# Changing a nanobody against PqqA binding protein

The target is PqqA binding protein from Burkholderiaceae: MSETNETPSASNPGAALDTAARPKLNKLFRMQWEPAQDAHVLLYPEGMVKLNQSAAEILKRCDGTRDVAAIVGDLERSFNAAGIAPEVEAFIAHAFARGWLEHSA

The starting nanobody, numbered sequentially rather than by an antibody scheme: EVQLLESGGGEVQPGGSLRLSCAASGFTIMFFDMSWYRQAPGKQREWVSHIDLIDNTDYAESVKGRFTISRDNAKNTLYLQMSSLRAEDTAVYYCARNVPSSPRSADVWGQGTLVTVKP

Predicted structure:
């Protein structure tokens, strides 16, 4: 039986993140609000991942127009938060490793 | 000032349940990995459970299936639901904020709450 609980762990960074990258959700994945789940979900060909609030807010800003610093800055302003760069960077790196994100040209 | 304040400890009989709470102030837990640790009398502090910023959870083998870590971002509060409690679960339980990329390292600690399991 395949596991259906495959969300990235922010505490498990793989490779060093290129902070000049402008992350963009991979075209094979689509994020949308799902009223039945009362949550954003990440849709892909084999299924669906329910996103918590922090994952959804980070991925919403991964639209190919922002580098990592800009994503962090937007989140800090939006949530009146500070010092979250390492945590957000770790999540983005893990999302790249999972193939959820791709680089924008 | 960054603070963590645990509550919910007390005495309980074996097989009983308790829910521990950890109220955070001075930062939002939403974007941080968070953990519970415990320290029994005469023993080293040991890791109990971890929740990452996207709610993936992990547990020490000794508590797996009996304890559940969770958080409520709106209340800025971390929880540990403990069930099927045993005498060996007697300890002071600590809430902690983890450093990035290191679920066993913490940079903010609470003062702890005592859980006593007595027959």
């Amino acid at each position: 039986m395949s596991e259906t609980n495959e969300t990235p762990s922010a505490s498990n960074p793989g490779a060093a993140l290129d902070t000049a990258a402008r992350p963009k959700l991979n075209k094979l994945f689509r994020m949308q609000w799902e009223p039945a789940q009362d949550a954003h979900v990440l849709l892909y060909p084999e299924g669906m991942v329910k996103l918590n609030q922090s994952a959804a807010e980070i991925l919403k800003r991964c639209d190919g127009t922002r580098d990592v610093a800009a994503i962090v800055g937007d989140l800090e302003r939006s949530f009146n938060a500070a010092g979250i760069a390492p945590e957000v960077e770790a999540f983005i790196a893990h999302a790249f490793a999972r193939g959820w994100l791709e680089h924008s040209a | 000032e960054v603070q963590l304040l645990e509550s919910g400890g007390g005495e309980v009989q074996p097989g009983g349940s308790l829910r521990l709470s950890c109220a955070a102030s001075g930062f939002t837990i939403m974007f941080f990995d968070m953990s519970w640790y415990r320290q029994a009398p005469g023993k080293q502090r040991e890791w109990v459970s971890h929740i990452d910023l996207i709610d993936n959870t992990d547990y020490a083998e000794s508590v797996k299936g009996r304890f559940t870590i969770s958080r409520d971002n709106a209340k800025n509060t971390l929880y540990l639901q403990m069930s099927s409690l045993r005498a060996e679960d007697t300890a002071v339980y600590y809430c902690a904020r983890n450093v990035p990329s290191s679920p066993r390292s913490a940079d903010v600690w609470g003062q702890g709450t005592l859980v006593t399991v007595k027959p």

All structures and outcomes here are computed predictions, untested by experiment.

## Phenylalanine 31 to arginine, phenylalanine 32 to tyrosine, aspartate 52 to leucine, asparagine 98 to histidine

In the binder's CDR1, Phe31 rests against the target's Ser54, Ile58, Phe79 and Ile84, and Phe32 shares Ile84. The binder's Asp52 and Asn98 have no steady partners.

With these four changes, the modelled interaction gets weaker, and the starting design remains the running best. The variant has no reliable placement, perhaps because arginine brings charge into a largely nonpolar patch.

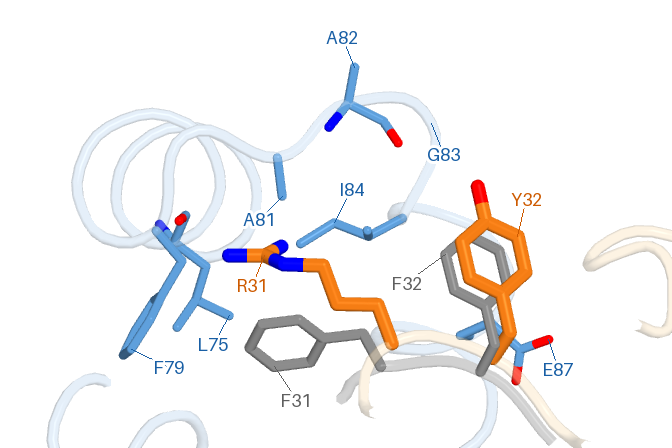
Changes to Arg31 and Tyr32, overlaid on the earlier pose near target Phe79 and Ile84, with old side chains gray, new ones orange and target residues blue. Here and below, any dashes link polar atoms that lie close in one sampled model; the text goes by what most predictions agree on, which may be fewer bonds.

## Threonine 28 to leucine, methionine 30 to serine, phenylalanine 31 to methionine, leucine 53 to tryptophan

Near Phe31 in CDR1, Thr28 grazes target Phe79 and Ala81, while Met30 lies against target Gln53, Ser54 and Phe79. Leu53 in CDR2 touches target Phe91 and makes backbone hydrogen bonds to Asn52 and Ser54.

The modelled interaction weakens, so the variant is dropped. Its pose is uncertain, and with several contacts altered together, no single change can be blamed.

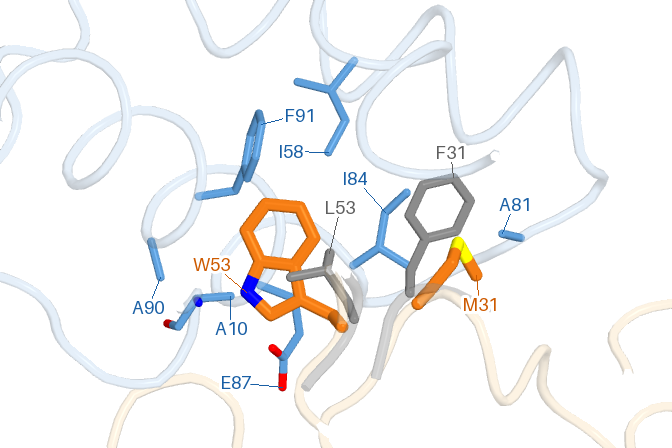
Changes to Trp53 and Met31, overlaid on the earlier pose near target Ile84 and Phe91.

## Threonine 28 to methionine, methionine 30 to serine, phenylalanine 31 to tryptophan, proline 100 to tyrosine

The three CDR1 residues all border target Phe79, while Pro100 in CDR3 sits against target Pro86 and Glu87.

This combination gives a weaker modelled interaction than the running best. Its contacts cannot be assigned, though the larger rings may crowd their sites.

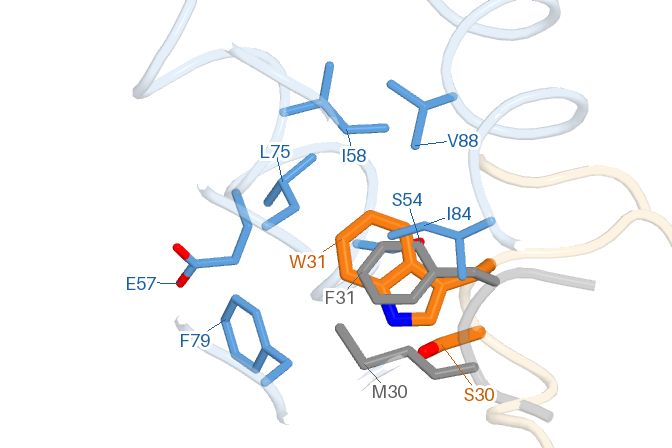
Changes to Trp31 and Ser30, with target Ser54, Ile58 and Phe79.

## Methionine 30 to serine, leucine 53 to tryptophan

The binder's Met30 spans target Gln53, Ser54 and Phe79, and its Leu53 meets target Phe91.

Changing just this pair weakens the modelled interaction and leaves the docking unclear. Serine may be too short to replace methionine's packing, tryptophan may be too bulky, or both.

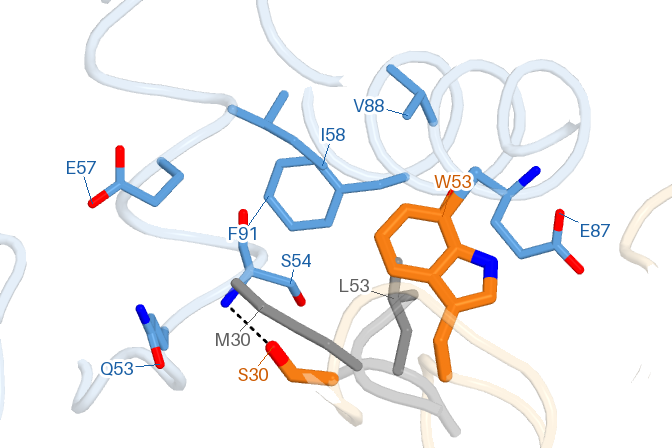
Changes to Trp53 and Ser30, with target Gln53, Ser54 and Phe91.

## Threonine 28 to asparagine, leucine 53 to phenylalanine, isoleucine 54 to leucine, valine 99 to threonine

Leu53 and Ile54 in CDR2 both lean on target Phe91. The binder's Thr28 brushes target Phe79 and Ala81, and its Val99 brushes Glu87.

The modelled interaction comes out weaker, with no dependable pose. Both CDR2 replacements remain hydrophobic, so if they are responsible, shape probably matters here.

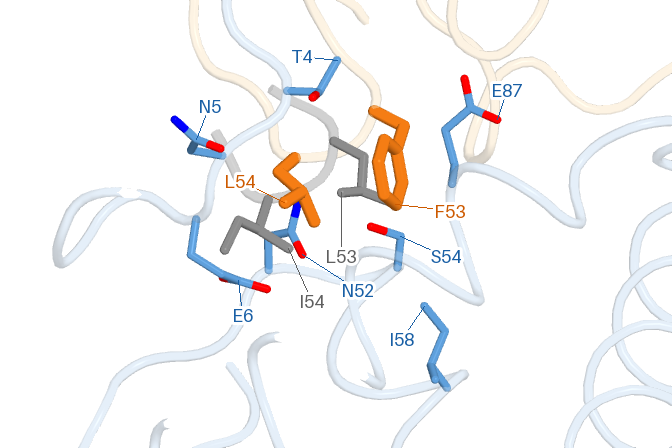
Changes to Phe53 and Leu54, with target Asn52, Ser54 and Ile58.

## Phenylalanine 31 to tyrosine

This change adds a hydroxyl to the binder ring lying among target Ser54, Ile58, Phe79 and Ile84.

That alone makes the modelled interaction weaker and the placement uncertain. A likely reason is that the hydroxyl needs room and a hydrogen-bond partner, which mostly nonpolar surroundings supply poorly.

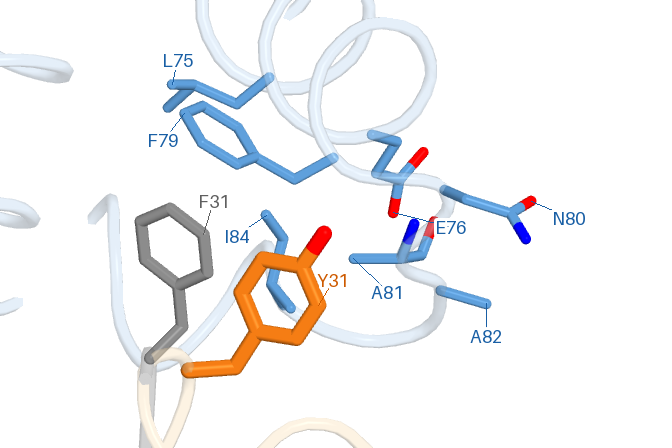
The change to Tyr31, overlaid on the earlier pose near target Leu75, Phe79 and Ile84.

## Methionine 30 to leucine, isoleucine 54 to glutamate

In the running best, Met30 contacts target Gln53, Ser54 and Phe79, and Ile54 contacts target Phe91.

The result is a weaker modelled interaction without a trustworthy pose. A carboxylate is a poor substitute for hydrocarbon against an aromatic face, although leucine's branching could also contribute.

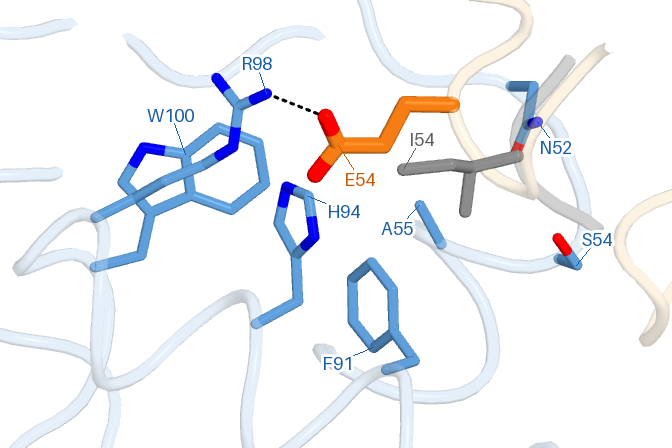
The change to Glu54, with target Phe91, His94 and Arg98.

## Aspartate 55 to threonine

Asp55 in CDR2 rests on target Asn52 and forms a hydrogen bond with it.

With threonine, the modelled interaction gets weaker. The new contacts are unresolved, but threonine's shorter reach may keep it from making the same bond.

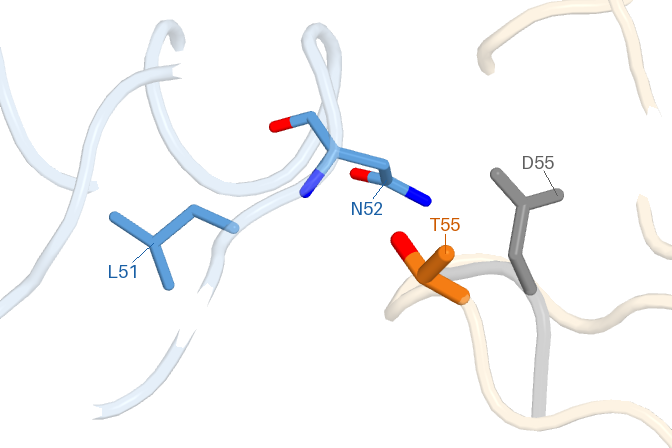
The change to Thr55, with target Leu51 and Asn52.

## Isoleucine 54 to glutamine

The binder's Ile54 presents a branched hydrocarbon to target Phe91.

Glutamine weakens the modelled interaction, and no clear pose emerges. Taken with the glutamate variant, this suggests that polarity is unwelcome here even without charge.

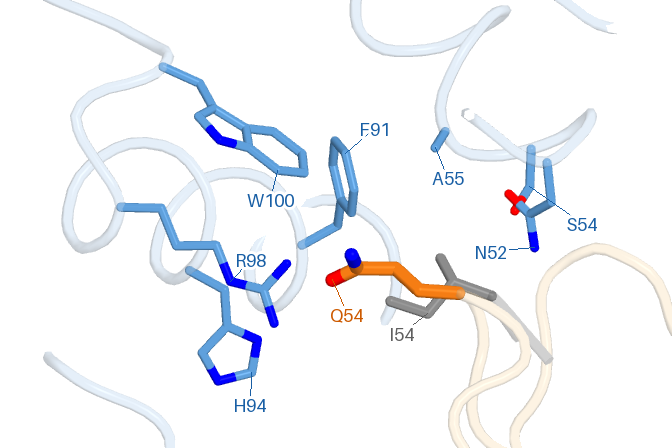
The change to Gln54, with target Asn52, Phe91 and His94.

## Phenylalanine 31 to tyrosine, aspartate 33 to glutamate, histidine 50 to arginine, serine 102 to aspartate

The binder's Phe31 occupies the nonpolar patch, and its Asp33 lies near the similarly charged target Glu87. His50 in CDR2 and Ser102 in CDR3 make no lasting contact.

The modelled interaction is weaker and the arrangement doubtful. Tyrosine is already unfavorable alone, and glutamate preserves the possible repulsion.

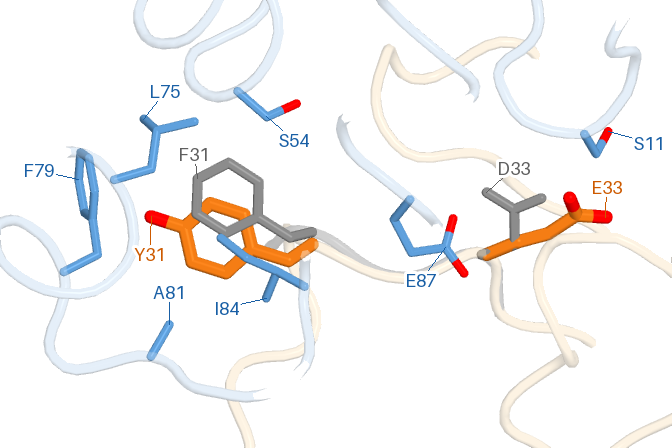
Changes to Tyr31 and Glu33, overlaid on the earlier pose near target Phe79, Ile84 and Glu87.

## Threonine 28 to tyrosine, aspartate 55 to glutamine

The binder's Thr28 skims target Phe79 and Ala81, while its Asp55 bonds to target Asn52.

Together these changes weaken the modelled interaction, leaving the starting design as the running best. No firm pose explains why, but losing Asp55 would fit the threonine result at that position.

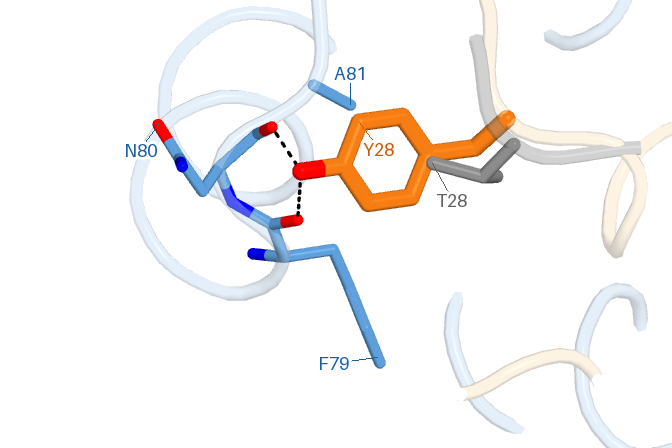
The change to Tyr28, with target Phe79, Asn80 and Ala81.

## Valine 99 to threonine

Val99 in CDR3 makes only glancing contact with target Glu87.

The modelled interaction stays about the same, and the change is not kept. Thr99 has no steady partner, which may explain the tolerance. The binder's Asp33 also stops sitting close to Glu87, without evident benefit.

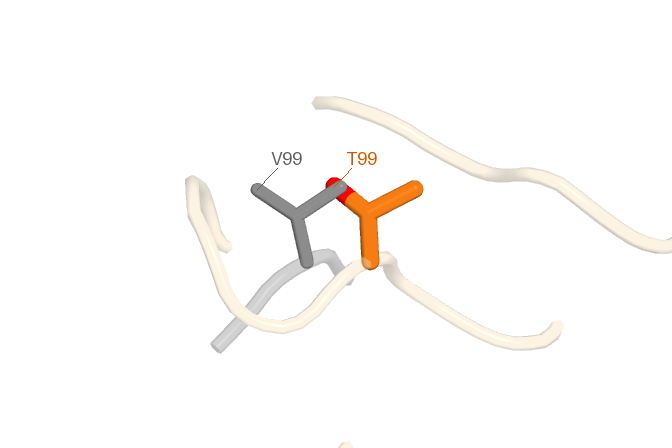
The change to Thr99, with no target residue near enough to draw.

## Aspartate 58 to glutamate, valine 99 to isoleucine, proline 100 to alanine, serine 101 to glycine

Of these binder residues, only Pro100 sits firmly on the target, at Pro86 and Glu87. Val99 grazes Glu87, while Asp58 in CDR2 and Ser101 in CDR3 lack steady contacts.

The modelled interaction gets stronger, and this variant becomes the running best. Ala100 keeps proline's partners, the other three make no steady contact, and the binder's Met30 gains a backbone hydrogen bond to target Ser54. A more flexible CDR3 might let the nanobody settle better, but no change is isolated.

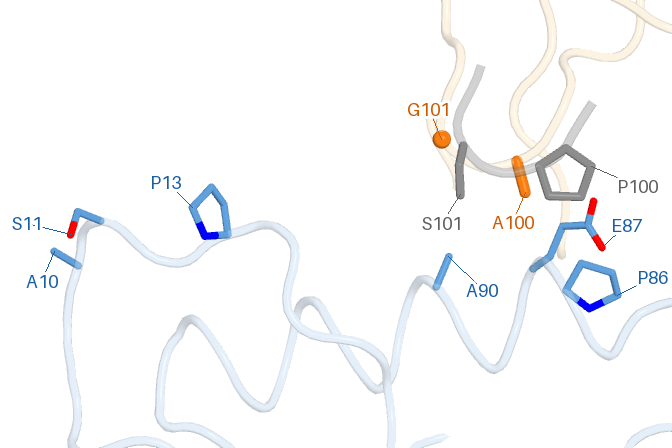
Changes to Ala100 and Gly101, with target Pro86, Glu87 and Ala90.

## Phenylalanine 31 to alanine

In the new running best, Phe31 touches target Ser54, Ile58, Leu75, Phe79 and Ile84.

Removing the ring makes the modelled interaction far weaker, so phenylalanine stays. The variant cannot be placed reliably. A methyl group probably leaves much of this hydrophobic site unfilled.

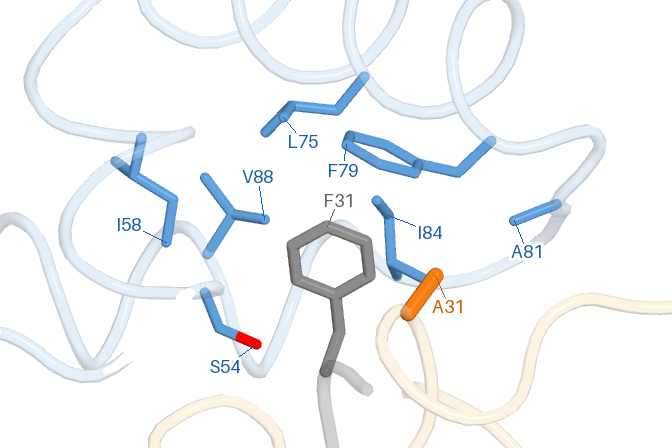
The change to Ala31, with target Ile58, Leu75, Phe79 and Ile84.

## Aspartate 33 to serine

Asp33 in CDR1, originally close to target Glu87, has no steady contact in the running best.

Serine strengthens the modelled interaction and is carried forward. It forms a hydrogen bond to Glu87, so the gain plausibly comes from offering that acid a small neutral donor in place of another negative charge.

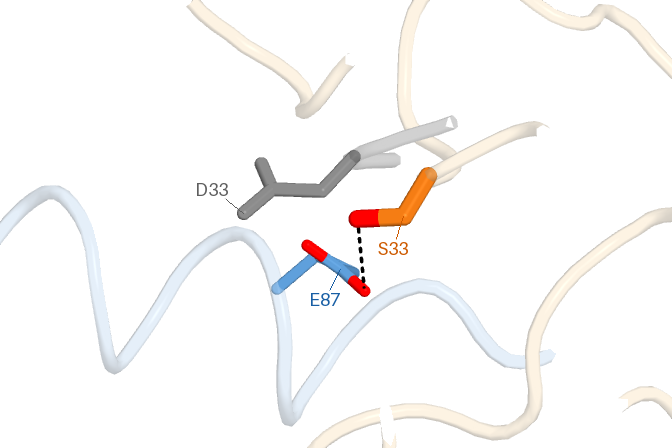
The change to Ser33, with target Glu87.

## Threonine 28 to leucine, isoleucine 29 to valine

The binder's Thr28 now rests on target Ala81, while neighboring Ile29 has no regular partner on the target.

The modelled interaction grows stronger, and both changes join the running best. Leu28 lies against target Phe79, and Val29 still makes no steady contact. Meanwhile, the binder's Met30 loses a contact with target Glu57, and Phe31 loses target Ser54 and Ile58. Leucine against an aromatic ring may outweigh those losses, though valine could also help by reshaping the loop.

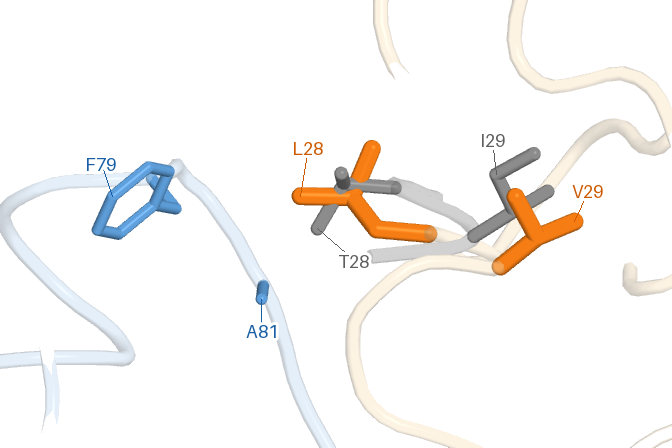
Changes to Leu28 and Val29, with target Phe79 and Ala81.

## Serine 33 to tyrosine

In this running best, Ser33 only lightly touches target Glu87.

The modelled interaction becomes much weaker, and serine is retained. Tyr33 finds no steady partner. So small a contact loss does not explain the drop, though the large ring may fit poorly between the loops.

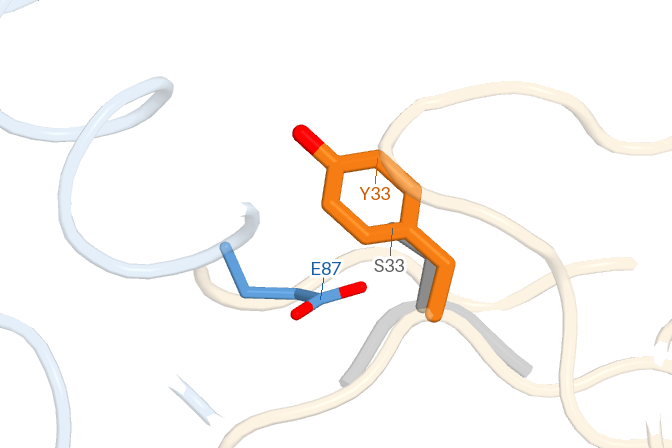
The change to Tyr33, with target Glu87.

## Phenylalanine 32 to leucine

Phe32 in CDR1 lies across target Ile84 and Glu87.

Leucine gives a weaker modelled interaction and is not adopted. It keeps Ile84 but loses Glu87, and the binder's Leu53 loses its packing against target Ser54. The binder's Met30 regains target Glu57, and Phe31 regains target Ser54 and Ile58, yet these apparently do not compensate for the missing ring.

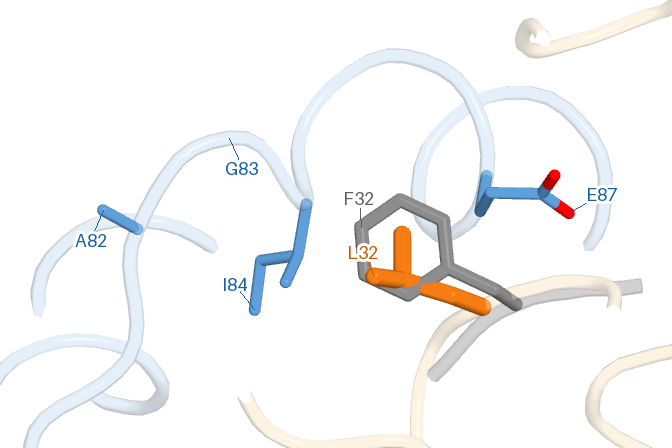
The change to Leu32, with target Ile84 and Glu87.

## The final design and what the target wants

The best design overall is: EVQLLESGGGEVQPGGSLRLSCAASGFLVMFFSMSWYRQAPGKQREWVSHIDLIDNTEYAESVKGRFTISRDNAKNTLYLQMSSLRAEDTAVYYCARNIAGSPRSADVWGQGTLVTVKP

It carries Leu28, Val29, Ser33, Glu58, Ile99, Ala100 and Gly101. Its modelled interaction is far stronger than the starting design's, and its interface is predicted with moderate confidence.

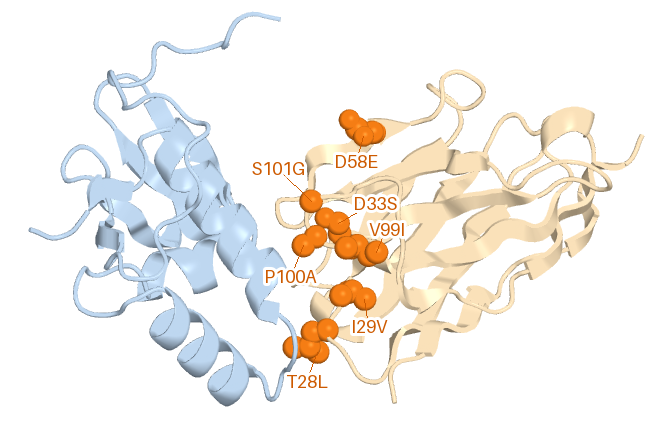
The final complex, with the target pale blue, the binder pale orange and side chains that differ from the start as orange spheres.

The predictions favor a hydrophobic CDR1 over the target's Leu75, Phe79 and Ile84. Phenylalanine is preferred to tyrosine or alanine at binder position 31, and to leucine at 32. Leu28 and Met30 add nonpolar contact with target Phe79, although neither is tested alone.

In CDR2, they favor aliphatic Leu53 and Ile54 against target Phe91, with Asp55 bonding to target Asn52. Framework Asn73 adds a hydrogen bond to target Gln53. Near target Glu87, they favor small, neutral serine at binder position 33, although its hydrogen bond does not persist in the final model, and they accept alanine at 100 against target Pro86 and Glu87.

The predictions disfavor shrinking or adding polarity to the binder's Phe31, making position 54 polar, replacing Asp55, and placing an acid or a bulky ring at 33. Aromatic residues at 53 also fare poorly, but appear only alongside other changes.